Antibody Fv variants against tRNA-dihydrouridine synthase

The target was tRNA-dihydrouridine synthase from an uncultured Campylobacter species.

Target sequence: EIKTGERASDALKREVVLYHFSQMLSHYGSHGVAIFRKHLHEYSKGRENAASFREQINHVTTESEMTRLIEKFFS

Starting Fv, numbered sequentially along each chain: VH: QVQLTESGPGLVAPSQSLSITCTVSGFSLSSNFVHWVRQPPGKGLEWLVVISLRGYGFYNSALKSRLSISKDNSKSQVFLKMNSLQTDDTAMYYCARGVNMDYWGQGTTLTVSS VL: DIELTQSPATLSVTPGDSVSLSCRASQSVGTYLHWYQQKSHESPRLLIKYASTLESGIPSRFSGSGSGTDFTLSINSVETEDFGMYFCQQNLDFPLTFGGGTKLEIK

Here is the predicted structure of the unmutated complex.
Amino acid sequence: EIKTGERASDALKREVVLYHFSQMLSHYGSHGVAIFRKHLHEYSKGRENAASFREQINHVTTESEMTRLIEKFFS
Amino acid sequence: QVQLTESGPGLVAPSQSLSITCTVSGFSLSSNFVHWVRQPPGKGLEWLVVISLRGYGFYNSALKSRLSISKDNSKSQVFLKMNSLQTDDTAMYYCARGVNMDYWGQGTTLTVSS
Amino acid sequence: DIELTQSPATLSVTPGDSVSLSCRASQSVGTYLHWYQQKSHESPRLLIKYASTLESGIPSRFSGSGSGTDFTLSINSVETEDFGMYFCQQNLDFPLTFGGGTKLEIK
């Protein structure tokens, strides 16, 4: 059976973003966190609270904190 | 030791459904993506779906209406269902670990024939 | 969908030769391009990830290069165990796609 708990485009976007973040960590290791900030700036364009989100992620250096911010912003 | 093992019915009649299972060991489904990929005899590889860490499926859109994916983390199993089988669904079906597909199972053959 | 075109379809060589296999993408995939080897009756095996990073356990005679749309897998001094199929795969955009493959065979 198809999983159907999520229908909002934000939930789908969140899962795409998290997949991409996993690729960055796989590719660059812990440096992937900082490198991914540029991609998150692009993903956040046009969304409510994007400027606040961009401020928050600019100083994040850990996978766990970045994951938490992504999950919150794209909820 | 990382291992993936596919199991399925082998032979299925047209119009019926496929259910195949990927059983994994040596890694956790809560922290690793798993893909399904198929290969018709003598042909190339076709990506079908990946299941995310939270259990969401990203499906190949050409097949999305017929596919569903789920998993049971505690049993270390990923489940693929495909409905409305046709003869051109005959292929080897593989599961593969992680965003890079760095480990693959040995595959399980599906033959769709009347 | 991003199409990957591999050439040549078949490459016949003698052990000891050095070869290059081509993969071209219909649109840029950056460096999100992987290479897999598949020997007869076996599952695919990851060789090169992210265009140029050699996977652990893969012999150093394999190397990858390229970015954007043009990618090359090189094998320096082909060994008998290298004969088989080689596939490129892009992992930038869903659906993930594979190239059609290049068969490396003994001359």

All structures and binding outcomes here were predicted by computation, and none was measured.

The first variant combined heavy R54D and G55L in CDR-H2, and it scored far below the starting design. Heavy Arg54 had sat near the like charge of target Arg14, while heavy Gly55 had made no consistent contact. Reversing that charge might seem helpful, but the variant could not be placed reliably on the target, and the old contacts did not explain the loss.

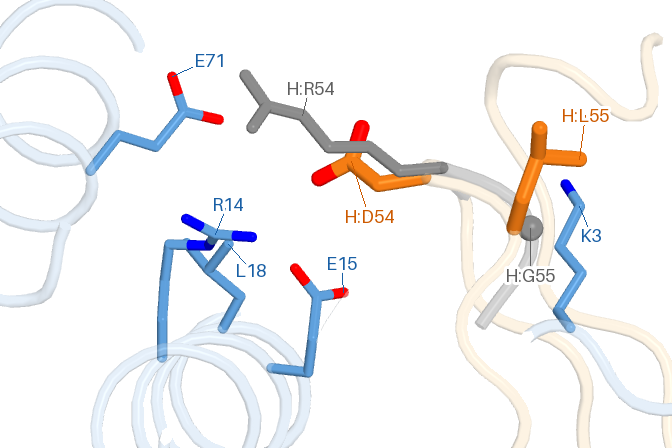
Heavy R54D and G55L overlaid on the earlier pose near target Arg14, Glu15 and Glu71, with old side chains gray, new ones orange and target residues blue. Dashes in these pictures mark polar contacts in a single prediction; the text follows the consensus of the predictions, so the two can differ.

Heavy S52I with light Y50L had a negative predicted effect. Heavy Ser52 had hydrogen-bonded to target Glu15. Light Tyr50, in CDR-L2, had bonded to target Ser26 and the Gln23 backbone while resting against His27. Neither aliphatic side chain could supply such bonds, a plausible cost, though the new pose was uncertain.

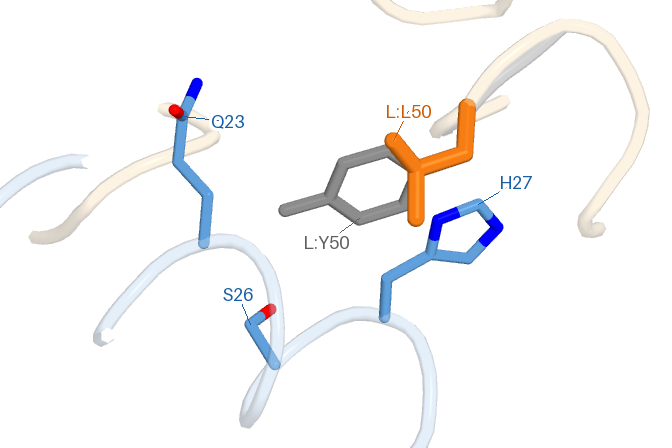
Light Y50L overlaid on the earlier pose beside target Gln23, Ser26 and His27.

Pairing heavy V50M and F58D in CDR-H2 put the design far below the current lead. Heavy Val50 had touched target Tyr19, and heavy Phe58 had covered target Leu12, Glu15 and Val16. No dependable pose emerged, but aspartate probably suited this partly hydrophobic, partly acidic patch poorly. The longer methionine may also have contributed.

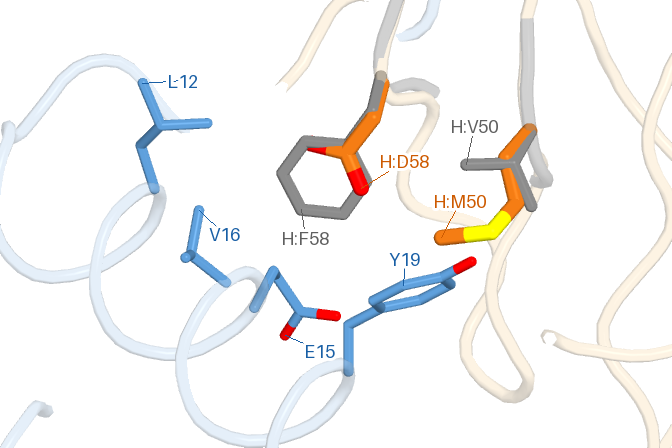
Heavy F58D and V50M on the earlier pose, with target Leu12, Glu15, Val16 and Tyr19.

The predicted effect of heavy H35I with S52N was negative. Heavy His35, in CDR-H1, had lain against target Tyr19, and a branched side chain may have fitted there less well than a flat ring. Asparagine, though polar, may have been too long to reproduce the serine's bond to target Glu15. The modelled complex was too uncertain to check either idea.

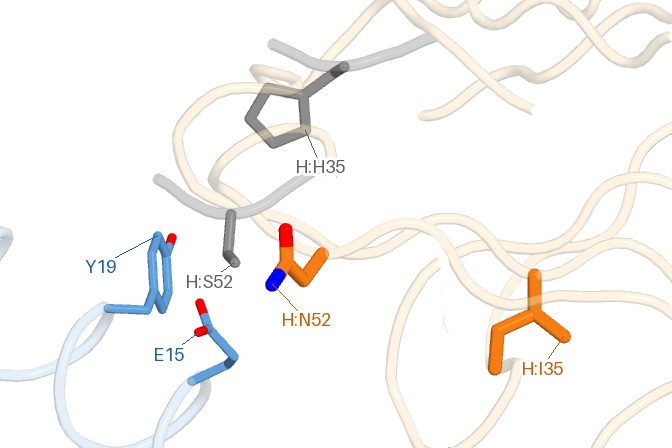
Heavy S52N and H35I with target Glu15 and Tyr19.

A variant carrying heavy Y56H and light Y50H scored about level with the current lead and was not kept. Heavy His56, in CDR-H2, preserved the tyrosine's contact with target Glu15. Light His50 stayed against target His27 but gave up the hydrogen bonds to Gln23 and Ser26, suggesting that these were dispensable.

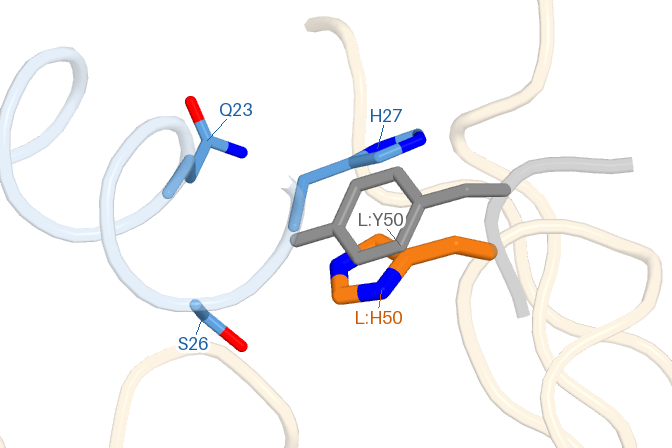
Light Y50H beside target Gln23, Ser26 and His27.

Heavy R54D, this time with heavy Y59W, had a large negative predicted effect. Heavy Tyr59 had made no regular contact, and the variant found no convincing pose. Both variants with heavy Asp54 had now fared badly despite removing a positive charge near target Arg14. That cast suspicion on the aspartate, although each had also introduced a bulkier residue nearby.

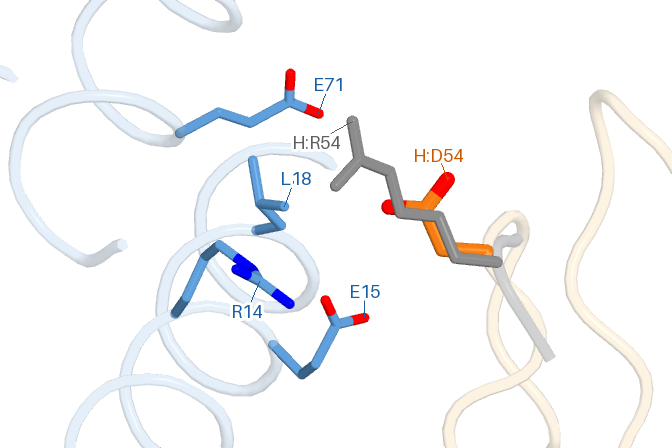
Heavy R54D on the earlier pose, among target Arg14, Glu15, Leu18 and Glu71.

With heavy F33V in CDR-H1 and V99S in CDR-H3, the design scored below the current lead. Both original residues had pressed against target Tyr19 and Ser22, and heavy Val99 had also reached Gln23. Shrinking them together probably left this stretch of helix less well covered, though the new contacts could not be assigned.

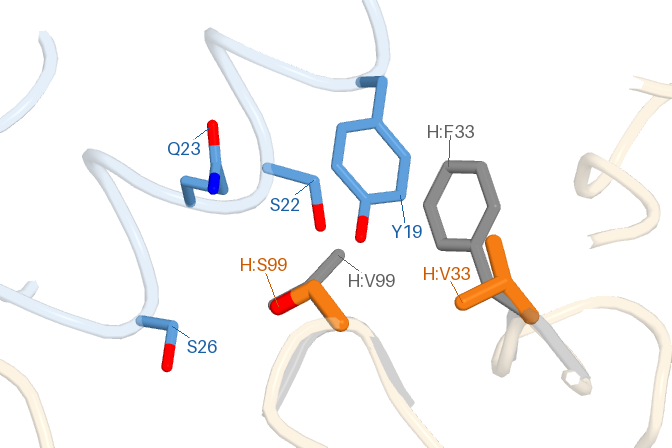
Heavy V99S and F33V on the earlier pose, facing target Tyr19, Ser22 and Gln23.

Heavy F33Y and F58I together with light L92N scored far above the starting design and became the current lead. Heavy Tyr33 kept the ring contacts with target Tyr19 and Ser22 and added hydrogen bonding to the backbone of Leu18 and Tyr19. Heavy Ile58 covered the same patch as the phenylalanine, while light Asn92, at a previously unengaged CDR-L3 position, only grazed target Gln23. Elsewhere, heavy Val99 gained a backbone bond to target Tyr19 and lost its Gln23 contact, and light Phe94 reached target Val16. The added hydroxyl was an appealing explanation, but no variant isolated it.

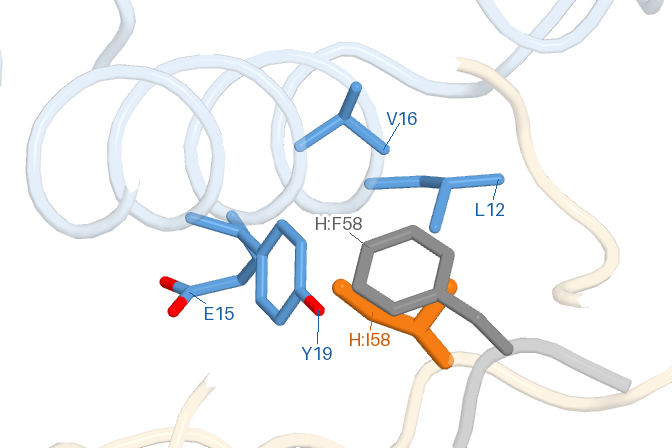
Heavy F58I with target Leu12, Glu15, Val16 and Tyr19.

The reversion heavy Y33F, combined with heavy Y56K, fell far below the new lead. The Fv adopted a different pose, with heavy Phe33 against target Leu12, Glu15 and Val16. Heavy Tyr56 had contacted target Leu12 and Glu15, whereas the lysine merely brushed Ile2 and Lys3. Losing the hydroxyl at heavy position 33, the ring at 56, or both may have loosened the original alignment.

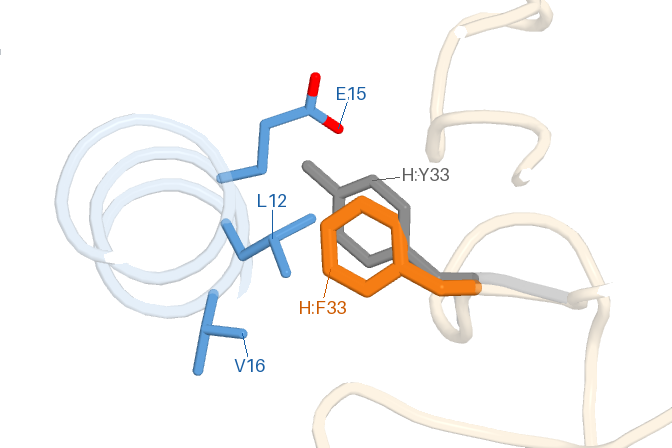
Heavy Y33F near target Leu12, Glu15 and Val16, with the old binder overlaid on the new pose.

For heavy L53K with V99P, the predicted effect was positive, and both mutations were carried forward. Heavy Leu53, in CDR-H2, had lacked a stable partner, but the lysine formed a salt bridge with target Glu63. Heavy Pro99 retained the backbone bond and packing with target Tyr19 and contacted Gln23 in place of Ser22. Light Asn91 gained packing against target Tyr19 but lost a hydrogen bond to Gln23. The benefit may have come from the charge pair, a stiffer CDR-H3, or both.

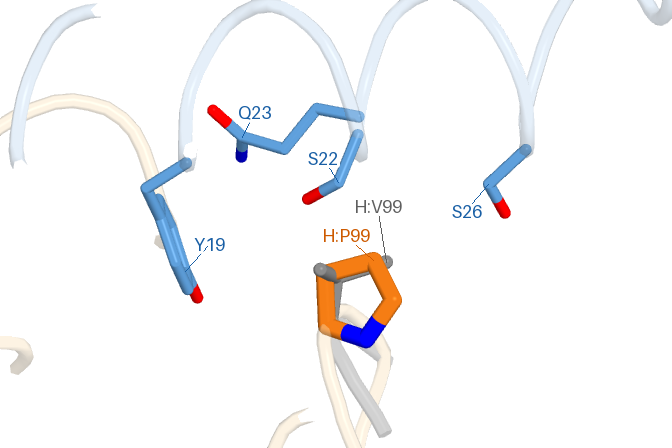
Heavy V99P beside target Tyr19, Ser22, Gln23 and Ser26.

Heavy H35L plus light Y50L scored far below the current lead. Heavy Leu35 lost the histidine's contact with target Tyr19, and light Leu50 kept only the contact with target His27. Light Tyr32 gained a bond to target His20, and light Asn91 traded its backbone bond to target Gln23 for a side-chain one. Because light His50 had shed the same bonds as Leu50 without evident harm, the missing heavy His35 seemed the likelier cause.

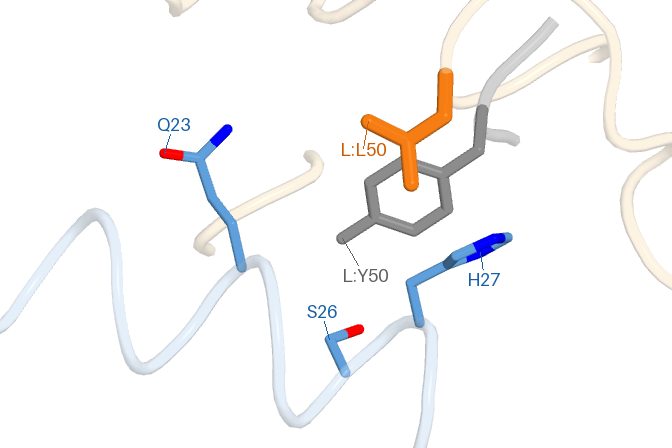
Light Y50L with target Gln23, Ser26 and His27.

Introducing heavy H35F and P99Y had a strongly negative predicted effect. Heavy His35 and Pro99 had both lain directly against target Tyr19, so the larger rings may have crowded it. The variant gave no trustworthy pose in which to confirm this.

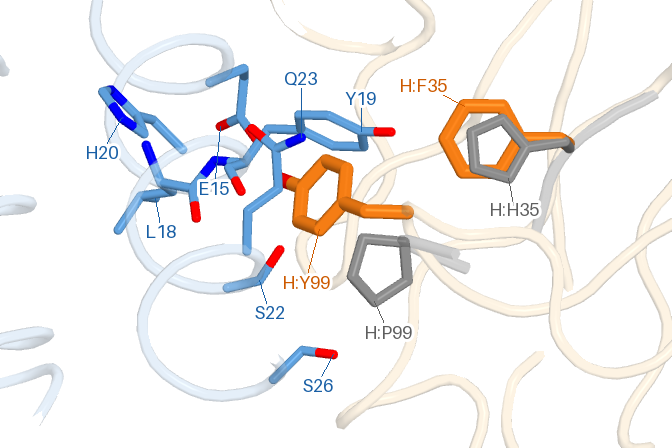
Heavy P99Y and H35F on the earlier pose, around target Tyr19, Ser22 and Gln23.

Light Y50Q and T53V, both in CDR-L2, were roughly neutral in the prediction, so the lead was unchanged. Light Gln50 stayed against target His27 without the tyrosine's hydrogen bonds, and light Val53 skimmed His27 as the threonine had. Light Tyr32 again picked up a bond to target His20. This edge of the interface appeared fairly tolerant.

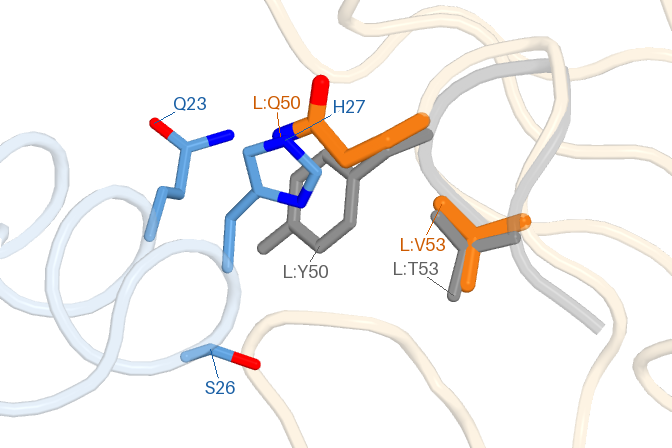
Light Y50Q and T53V near target Gln23, Ser26 and His27.

The combination of heavy Y33W, S52Q and R54L scored far below the current lead. In that lead, heavy Tyr33 bonded to the target backbone and heavy Ser52 to target Glu15, while heavy Arg54 lay against target Arg14 and formed a salt bridge with Glu71. The variant's placement was unresolved, but leucine could not keep that bridge, and the other, larger replacements may have disrupted the hydrogen bonds. The nearby target Glu71 also offered a possible reason for the earlier R54D results.

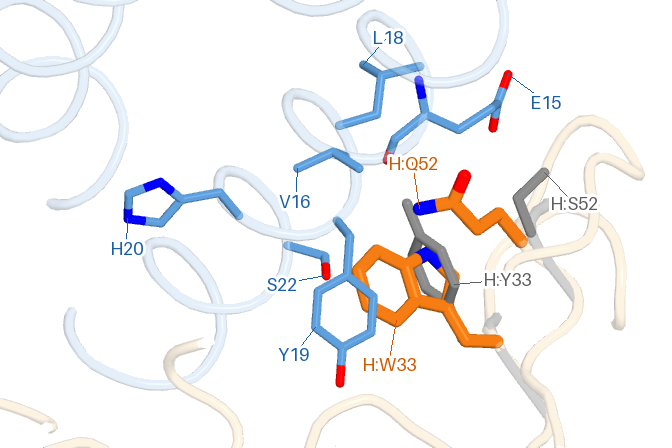
Heavy Y33W and S52Q on the earlier pose, with target Glu15, Leu18, Tyr19 and Ser22.

Heavy S52K and I58K with light Y32Q produced a large negative predicted effect. These mutations replaced the serine bonded to target Glu15, the isoleucine covering target Leu12 and Val16, and the CDR-L1 ring against target Gln23. No clear pose remained. Any attraction between the lysines and Glu15 was presumably outweighed by poorer fit.

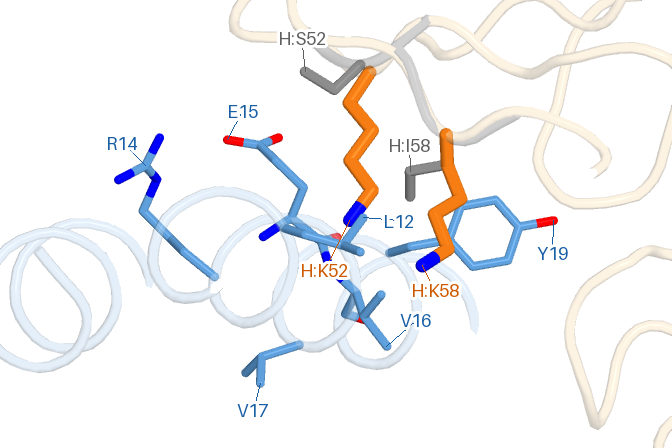
Heavy I58K and S52K on the earlier pose, near target Leu12, Glu15 and Val16.

Heavy N100D in CDR-H3 with light D93Q in CDR-L3 scored above the current lead and replaced it. Heavy Asp100 kept the asparagine's hydrogen bond to target Ser26, and light position 93 made no lasting contact before or after. Light Tyr32 gained a bond to target His20 and light Asn91 one to target Gln23, while light Tyr50 lost its bond to Ser26. Contacts at the mutated positions did not explain the gain, which may have been indirect.

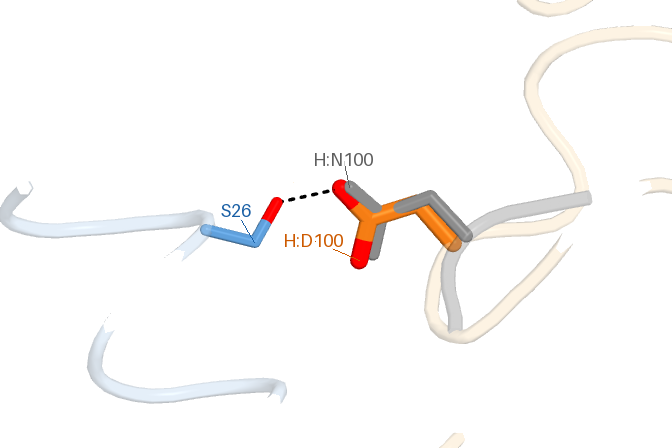
Heavy N100D beside target Ser26.

That variant was the best overall, scoring far above the start with a confidently predicted interface. It carried heavy F33Y, L53K, F58I, V99P and N100D, plus light L92N and D93Q.

Final Fv: VH: QVQLTESGPGLVAPSQSLSITCTVSGFSLSSNYVHWVRQPPGKGLEWLVVISKRGYGIYNSALKSRLSISKDNSKSQVFLKMNSLQTDDTAMYYCARGPDMDYWGQGTTLTVSS VL: DIELTQSPATLSVTPGDSVSLSCRASQSVGTYLHWYQQKSHESPRLLIKYASTLESGIPSRFSGSGSGTDFTLSINSVETEDFGMYFCQQNNQFPLTFGGGTKLEIK

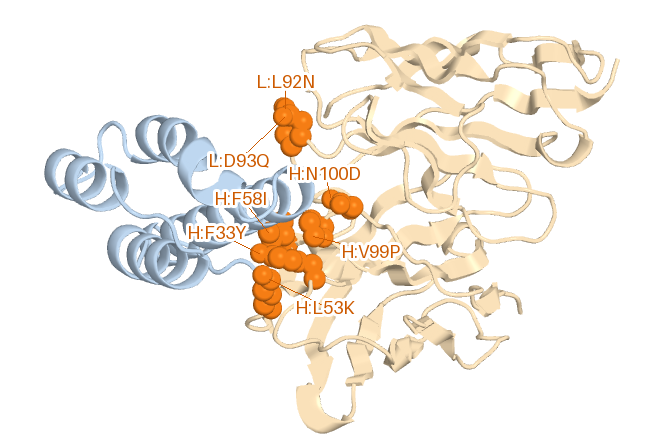
The whole final complex, with the target pale blue, the binder pale orange and side chains that differ from the start as orange spheres.

The predictions favored a close fit around target Tyr19, supplied by heavy Tyr33, His35 and Pro99 with light Asn91 and Phe94. On the heavy chain, that meant a hydroxyl-bearing ring at 33, histidine at 35 and a compact residue at 99. In CDR-H2 they favored a small hydrogen-bond donor at 52 for target Glu15, positive charges at 53 and 54 near the target's glutamates, and a ring at 56 with a hydrophobic side chain at 58 over target Leu12 and Glu15. Farther along the helix, light Tyr32 engaged target His20, Gln23 and Met24, and heavy Asp100 offered target Ser26 a hydrogen-bond acceptor. Light position 50 tolerated histidine or glutamine.

The predictions disfavored variants that replaced heavy His35, Ser52 or Arg54, put a charge at heavy 56 or 58, or made heavy 33 or 99 markedly smaller or larger. Every mutation came with at least one other, so these preferences for individual positions remained inferences.